# Designing a minibinder for a ketosteroid isomerase-related protein

The target is a ketosteroid isomerase-related protein from Variovorax sp. HW608.

Target sequence: MAHTVAEQALIETAKEYLRRVDAGRGDVAELCTDDVEVYFPKFGIAKGKQALFELGSGLFTRVSEISHDQQSLLCVANGDDVVVEGLSRGKTKSGVEWVGGNTPTGRFCNVFHFREGRIDRVHIHLDPDYGGEDRDRFLWGTDRSW

Starting binder sequence: MDEEETARQIRRMIRALEEQVRDIKGMSPEERKAYLERFTDFLFDFIKFAMKLAEGYPDVEEELEELEEEMEELMQ

In silico complex, binder last:
Amino acid sequence: MAHTVAEQALIETAKEYLRRVDAGRGDVAELCTDDVEVYFPKFGIAKGKQALFELGSGLFTRVSEISHDQQSLLCVANGDDVVVEGLSRGKTKSGVEWVGGNTPTGRFCNVFHFREGRIDRVHIHLDPDYGGEDRDRFLWGTDRSW
Amino acid sequence: MDEEETARQIRRMIRALEEQVRDIKGMSPEERKAYLERFTDFLFDFIKFAMKLAEGYPDVEEELEELEEEMEELMQ
Repeated sequence: MAHTVAEQALIETAKEYLRRVDAGRGDVAELCTDDVEVYFPKFGIAKGKQALFELGSGLFTRVSEISHDQQSLLCVANGDDVVVEGLSRGKTKSGVEWVGGNTPTGRFCNVFHFREGRIDRVHIHLDPDYGGEDRDRFLWGTDRSW
Repeated sequence: MDEEETARQIRRMIRALEEQVRDIKGMSPEERKAYLERFTDFLFDFIKFAMKLAEGYPDVEEELEELEEEMEELMQ
């Protein structure tokens, strides 16, 4: 998909957001506006940079390792909106590994909106069951593709 | 953002940091070392952000200073 120069710059910022998350960097908040709106499953919707810190803090008490596969990213931009779909991998503190594309958890979709080059909204859509505790809830069995 | 919402945000951040301290204290020495190697920068940035928001709120500032000291001890 052909993107404008401005759109490509926003895509690169969205990718940098993921890199800073993977590196455990609190300065991921510097990519965002002071009034950034955050959505994450089970966390809900909240506004402000403190929401990023609260979300990260909660996740890092349960997840010991996480990385987002930069080569897996599908990025679509239209003006100030950027959608990034891709695969993550990591490990829970109890030792359960997830590998996007091979386990139920790991495929994600982030919807970013930008204001003057900074993220003023990030909605994160994924299956937050990193440990696979709810894997068979719907009785579809475990012999599925991911 | 009004002052009531700011106070609520500060209290949520304090609660989150208290949970972090408890979680780190419950780790084995090996687990703690690995965890802190990865997340020290994030945790100090979180505390620094919370302290900045809490300027002018003396009771919550004191709570955050105690948390900061406790976190620093865990990271040694």

All structures and outcomes here are computed, and none has been confirmed by experiment.

## Around target Glu65 and Gly26

What happens to binding in the Q9K+Q20H+R38W+F49G variant?

Prediction: It likely goes down sharply. In the starting binder, Gln9 touches target Gln50, Gln20 hydrogen-bonds to target Ser57, Arg38 bonds to the target backbone, and Phe49 rests on target Lys49, Gln50 and Phe53. The variant has no reliable modelled pose, so blame cannot be assigned.

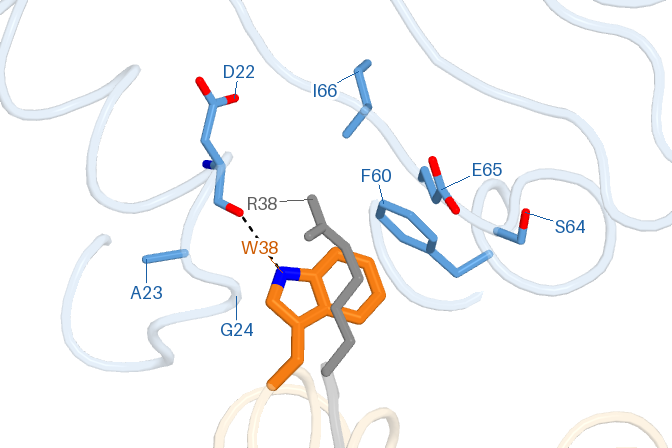
R38W near target Asp22, Glu65 and Ile66, with the old side chain gray, the new one orange and target residues blue. The close-ups each come from a single predicted structure, whose polar contacts are dashed; the discussion ignores those that don't recur across predictions.

Is R38F a stronger binder, a weaker binder, or no different?

Prediction: A weaker binder. Binder Arg38 hydrogen-bonds to the backbone of target Asp22 and Ile66 and lies against Glu65. Phenylalanine only touches Asp22 and cannot donate those bonds, which probably explains the loss.

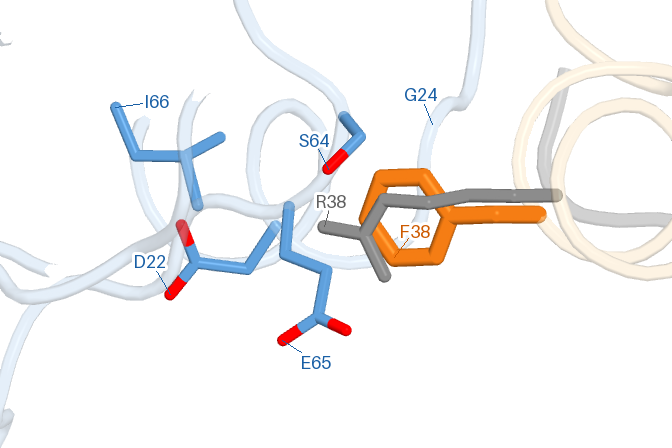
R38F beside target Asp22, Glu65 and Ile66.

Is the interaction with the target likely to be reinforced by D45S?

Prediction: Yes, likely reinforced. Binder Ser45 gives up the aspartate's hydrogen bond to the backbone of target Gly26, but touches both Gly26 and Phe53, while binder Asp41 picks up a bond to Gly26. A small, neutral residue may sit better near the target's acidic Asp27. This variant becomes the parent.

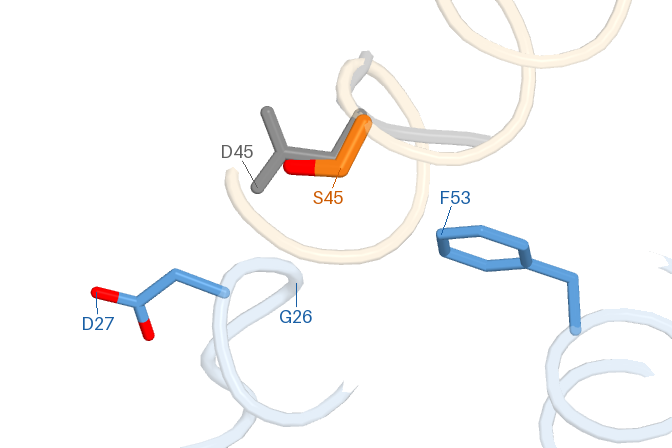
D45S beside target Gly26, Asp27 and Phe53.

Does D23E+S45D+F46Y make this binder stickier?

Prediction: No, much less sticky. The substitutions lengthen binder Asp23, which pairs with target Lys93, restore the less favored Asp45, and add a hydroxyl to Phe46, which lies on target Phe53 and Ser57. No dependable pose emerges to show what each does.

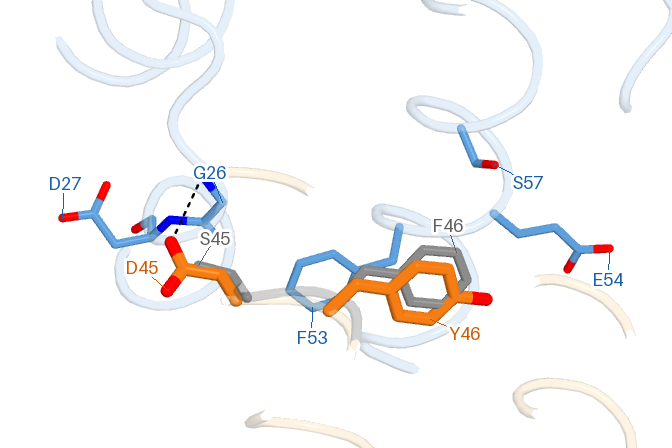
S45D+F46Y near target Gly26, Asp27, Phe53 and Ser57.

## Around target Gln50 and Phe60

What happens to affinity when Q20I+D23N+D41N+F49M is introduced?

Prediction: Affinity falls steeply. The binder loses the polar group that bonds to target Ser57, the charge that pairs with Lys93, the acid near Gly26 and Asp27, and the ring on Phe53. The variant's placement is too uncertain to tell which loss matters.

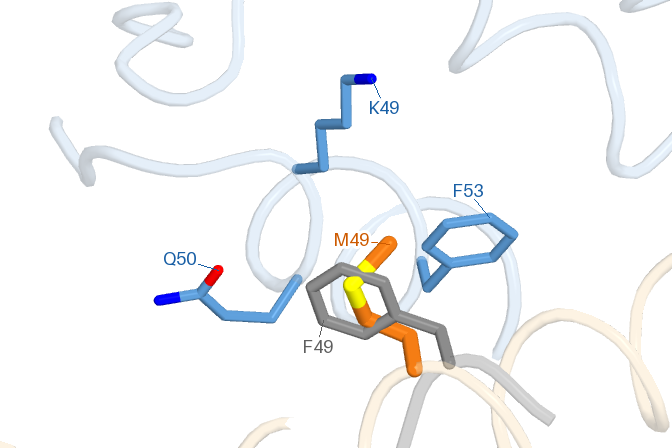
F49M near target Lys49, Gln50 and Phe53.

Does the M13Q+D41E+F49Q variant gain or lose affinity?

Prediction: It loses a great deal. Binder Gln13 still touches target Gln50, Glu41 keeps the bond to Gly26, and Gln49 has the same neighbors as the ring it replaces. However, the backbone hydrogen bond from binder Phe42 to target Gly24 disappears. Two greasy side chains have turned polar, and they may cover the same surface less favorably.

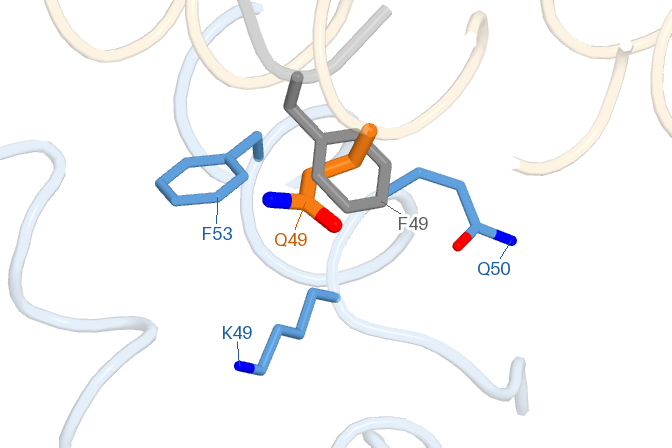
F49Q beside target Lys49, Gln50 and Phe53.

What happens to binding in the F39Y variant?

Prediction: It likely goes up. Binder Tyr39 lies against target Gly24 and Phe60, as phenylalanine does, but no longer touches Ser64. Its hydroxyl has no clear partner, so the contacts leave the gain unexplained. F39Y is carried forward.

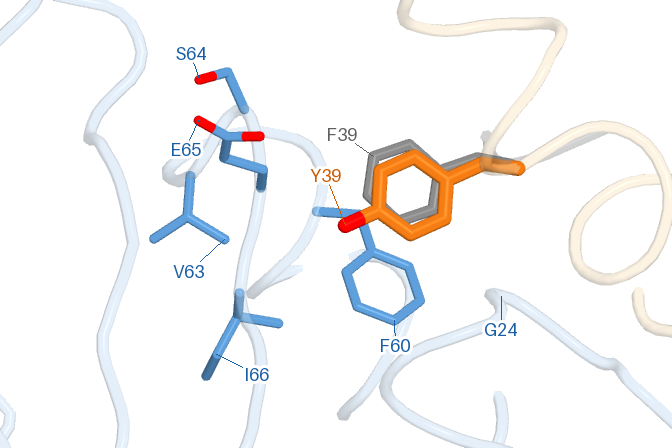
F39Y beside target Gly24, Phe60 and Ser64.

Which bin fits Q9R+L53Q+D59E: stronger binder, weaker binder, or no change?

Prediction: Stronger binder. Binder Gln9 only grazes target Gln50 and Glu54, whereas the longer Arg9 settles against Gln50 and hydrogen-bonds to it. Binder positions 53 and 59 make no lasting target contact before or after. Arg9 is a plausible contributor, though it is not tested alone. All three enter the parent.

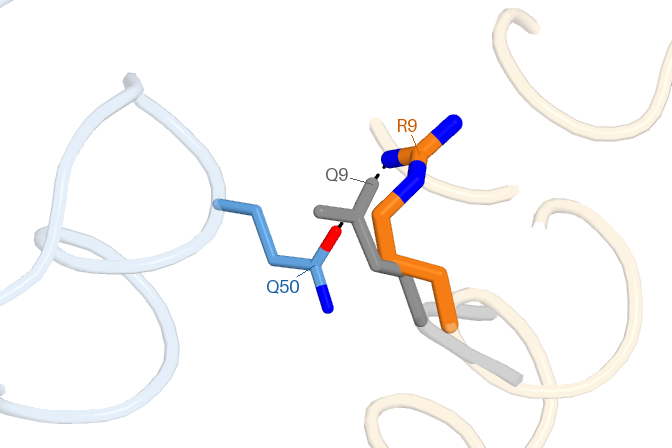
Q9R beside target Gln50.

## Along the target helix from Lys49 to Phe60

Is the interaction likely to be reinforced by D23K+Y39V+F42M?

Prediction: No, likely badly undermined. Binder Phe42 spans target Phe53, Gly56, Ser57 and Phe60; methionine keeps only Gly56 and Phe60, and the backbone bond to Gly24 goes too. Binder Val39 also loses Gly24, and Lys23 only brushes target Thr61. Glycines leave room for a flat ring to approach closely, so removing two rings may be costly, although these effects cannot be separated.

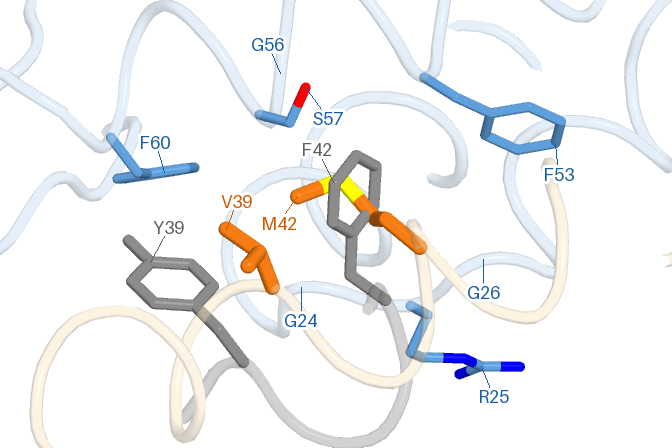
Y39V+F42M near target Gly24, Phe53, Gly56, Ser57 and Phe60.

Does M13I+A16S+F42Y+F49V make the binder stickier?

Prediction: No, far less sticky. In the parent, Met13 touches target Gln50, Ala16 skims Ser57, and Phe42 and Phe49 both meet Phe53. The variant yields no trustworthy pose, so its new contacts are unknown.

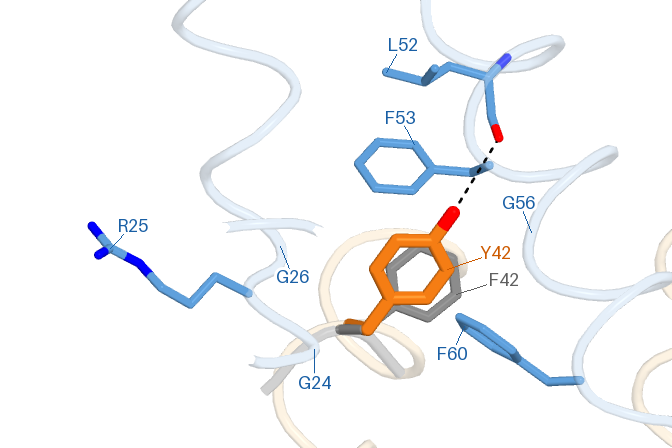
F42Y near target Gly24, Phe53, Gly56 and Phe60.

What happens to affinity when F49V alone is introduced?

Prediction: Affinity falls sharply. Binder Val49 still touches target Gln50 and Phe53 but no longer reaches Lys49, and binder Arg9 loses its backbone hydrogen bond with Gln50. Valine is hydrophobic, so greasiness alone seems insufficient. The broad ring appears to matter, consistent with the losses in variants carrying glycine, methionine or glutamine here.

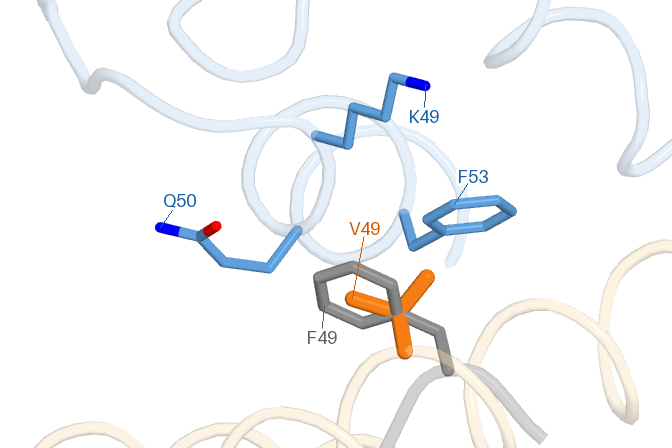
F49V beside target Lys49, Gln50 and Phe53.

Does the M13Q variant gain or lose affinity?

Prediction: It loses affinity. Binder Gln13 keeps the contact with target Gln50 and adds Glu54, but hydrogen bonds from binder Arg9 to Gln50 and from Gln20 to Ser57 are lost, even as Ala16 gains one to Ser57. Methionine's flexible, nonpolar chain may seat the binder's first helix better.

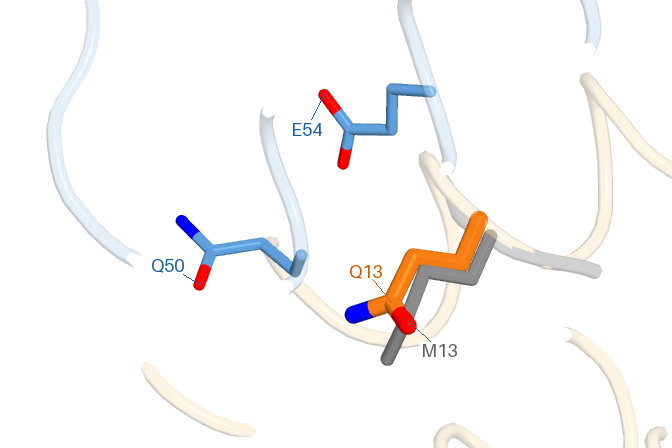
M13Q beside target Gln50 and Glu54.

## Target Thr61 and the binder's second helix

What happens to binding in the D23V variant?

Prediction: It likely stays put. Binder Asp23 now makes only glancing contact with target Thr61 and Lys93, and valine rests against both. The added contact brings no clear benefit, and the charge seems dispensable. The parent is unchanged.

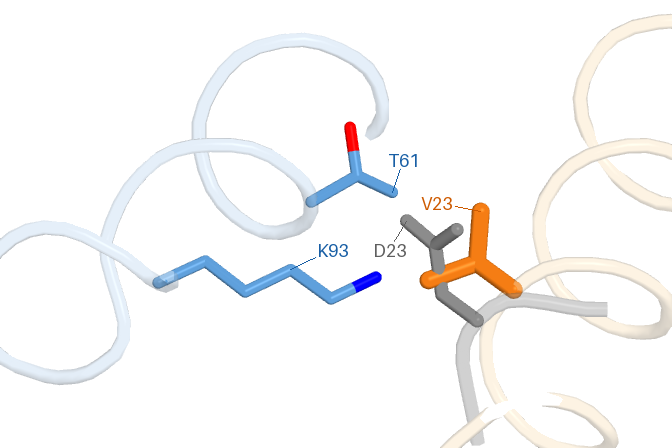
D23V beside target Thr61 and Lys93.

Does T40A count as a stronger binder, a weaker binder, or no change?

Prediction: Essentially no change. Neither threonine nor alanine at binder position 40 makes steady contact with the target, so there is probably little to gain or lose. The parent keeps Thr40.

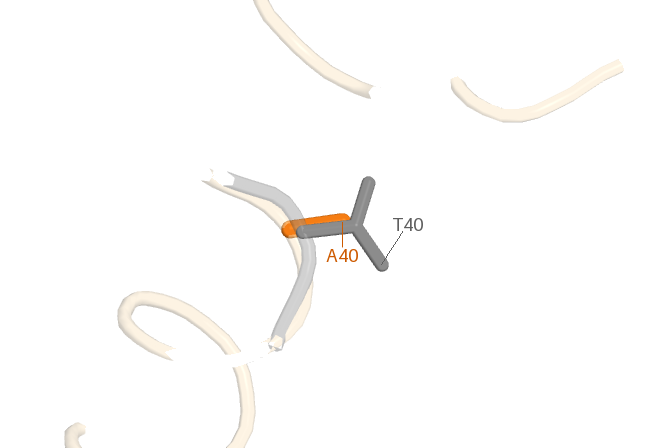
T40A, with no target residue near enough to be drawn.

Is the interaction likely to be reinforced by I10T+Q20A+D23V+L43H?

Prediction: Yes, likely reinforced. Binder Ala20 surrenders glutamine's hydrogen bonds to target Ser57, Val23 leans on Thr61 and Lys93, His43 just reaches Thr61, and Thr10 stays off the target. Since D23V alone is neutral, the gain presumably involves the other substitutions, but the contacts do not explain it. All four are carried forward.

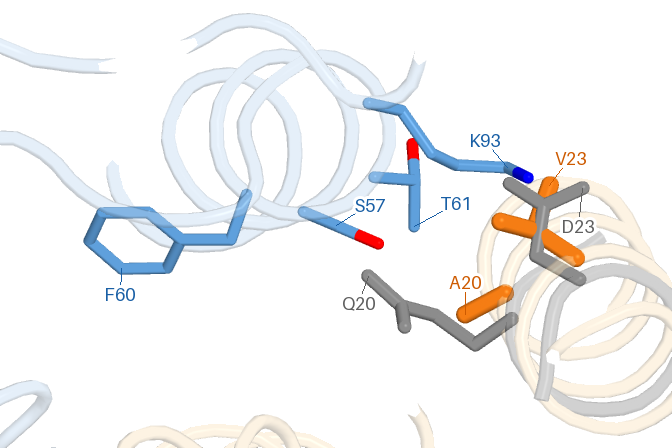
Q20A+D23V near target Ser57, Phe60, Thr61 and Lys93.

Does F42Y+S45H+F46W make the binder stickier?

Prediction: No, much less sticky. Binder Tyr42 hydrogen-bonds to the backbone of target Leu52 and Phe53 but leaves Ser57 and Phe60. Binder His45 bonds to target Gly26 and touches Asp27, while Trp46 trades Glu54 and Ser57 for Ala29, Lys49 and Leu52. Farther along, binder Tyr35 loses its bond to Phe60 and Arg38 leaves Glu65. Together, the three larger side chains seem to shift the helix out of its seat, and the parent stands.

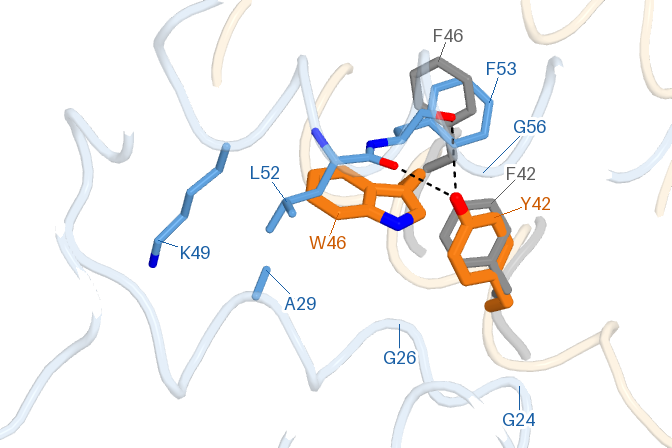
F42Y+F46W near target Gly24, Ala29, Lys49, Leu52 and Phe53.

## What this target wants

The best design carries Q9R+I10T+Q20A+D23V+F39Y+L43H+D45S+L53Q+D59E. It has a confidently modelled interface and is predicted to bind far better than the starting binder.

Final binder sequence: MDEEETARRTRRMIRALEEAVRVIKGMSPEERKAYLERYTDFHFSFIKFAMKQAEGYPEVEEELEELEEEMEELMQ

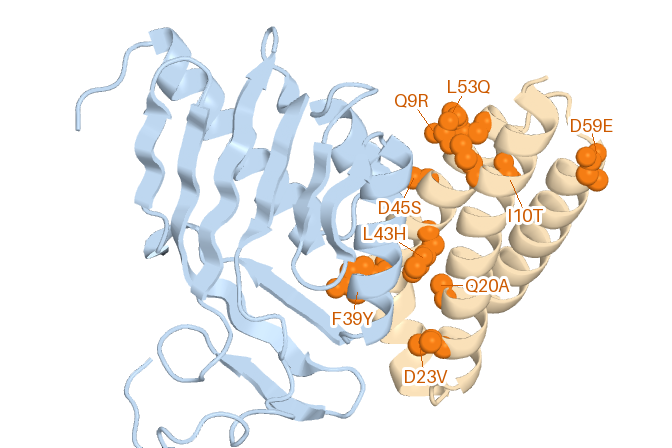
The final complex, with the target pale blue, the binder pale orange and side chains that differ from the start as orange spheres.

The predictions favor a row of aromatic rings on the binder's second helix. Phe42, Phe46 and Phe49 gather around target Phe53, while Tyr35, Tyr39 and Phe42 meet target Phe60. The evidence is most direct for Phe49 and Tyr39; positions 42 and 46 change only alongside others, and Tyr35 is untested.

Around these rings, the predictions favor a small, neutral Ser45 by target Gly26, a nonpolar Met13 on Gln50, and a hydrogen-bond donor at position 38, where arginine ends up in a salt bridge with target Glu65. Binder Arg9 and Asp41 bond to target Gln50 and Gly26, and Arg12 pairs with Glu54, though none is varied alone. Binder positions 23 and 40 tolerate valine and alanine respectively, and the best design does without Gln20's hydrogen bonds.

The predictions argue against shrinking Phe49, placing a plain ring at 38, an acid at 45 or glutamine at 13, and enlarging 42, 45 and 46 together.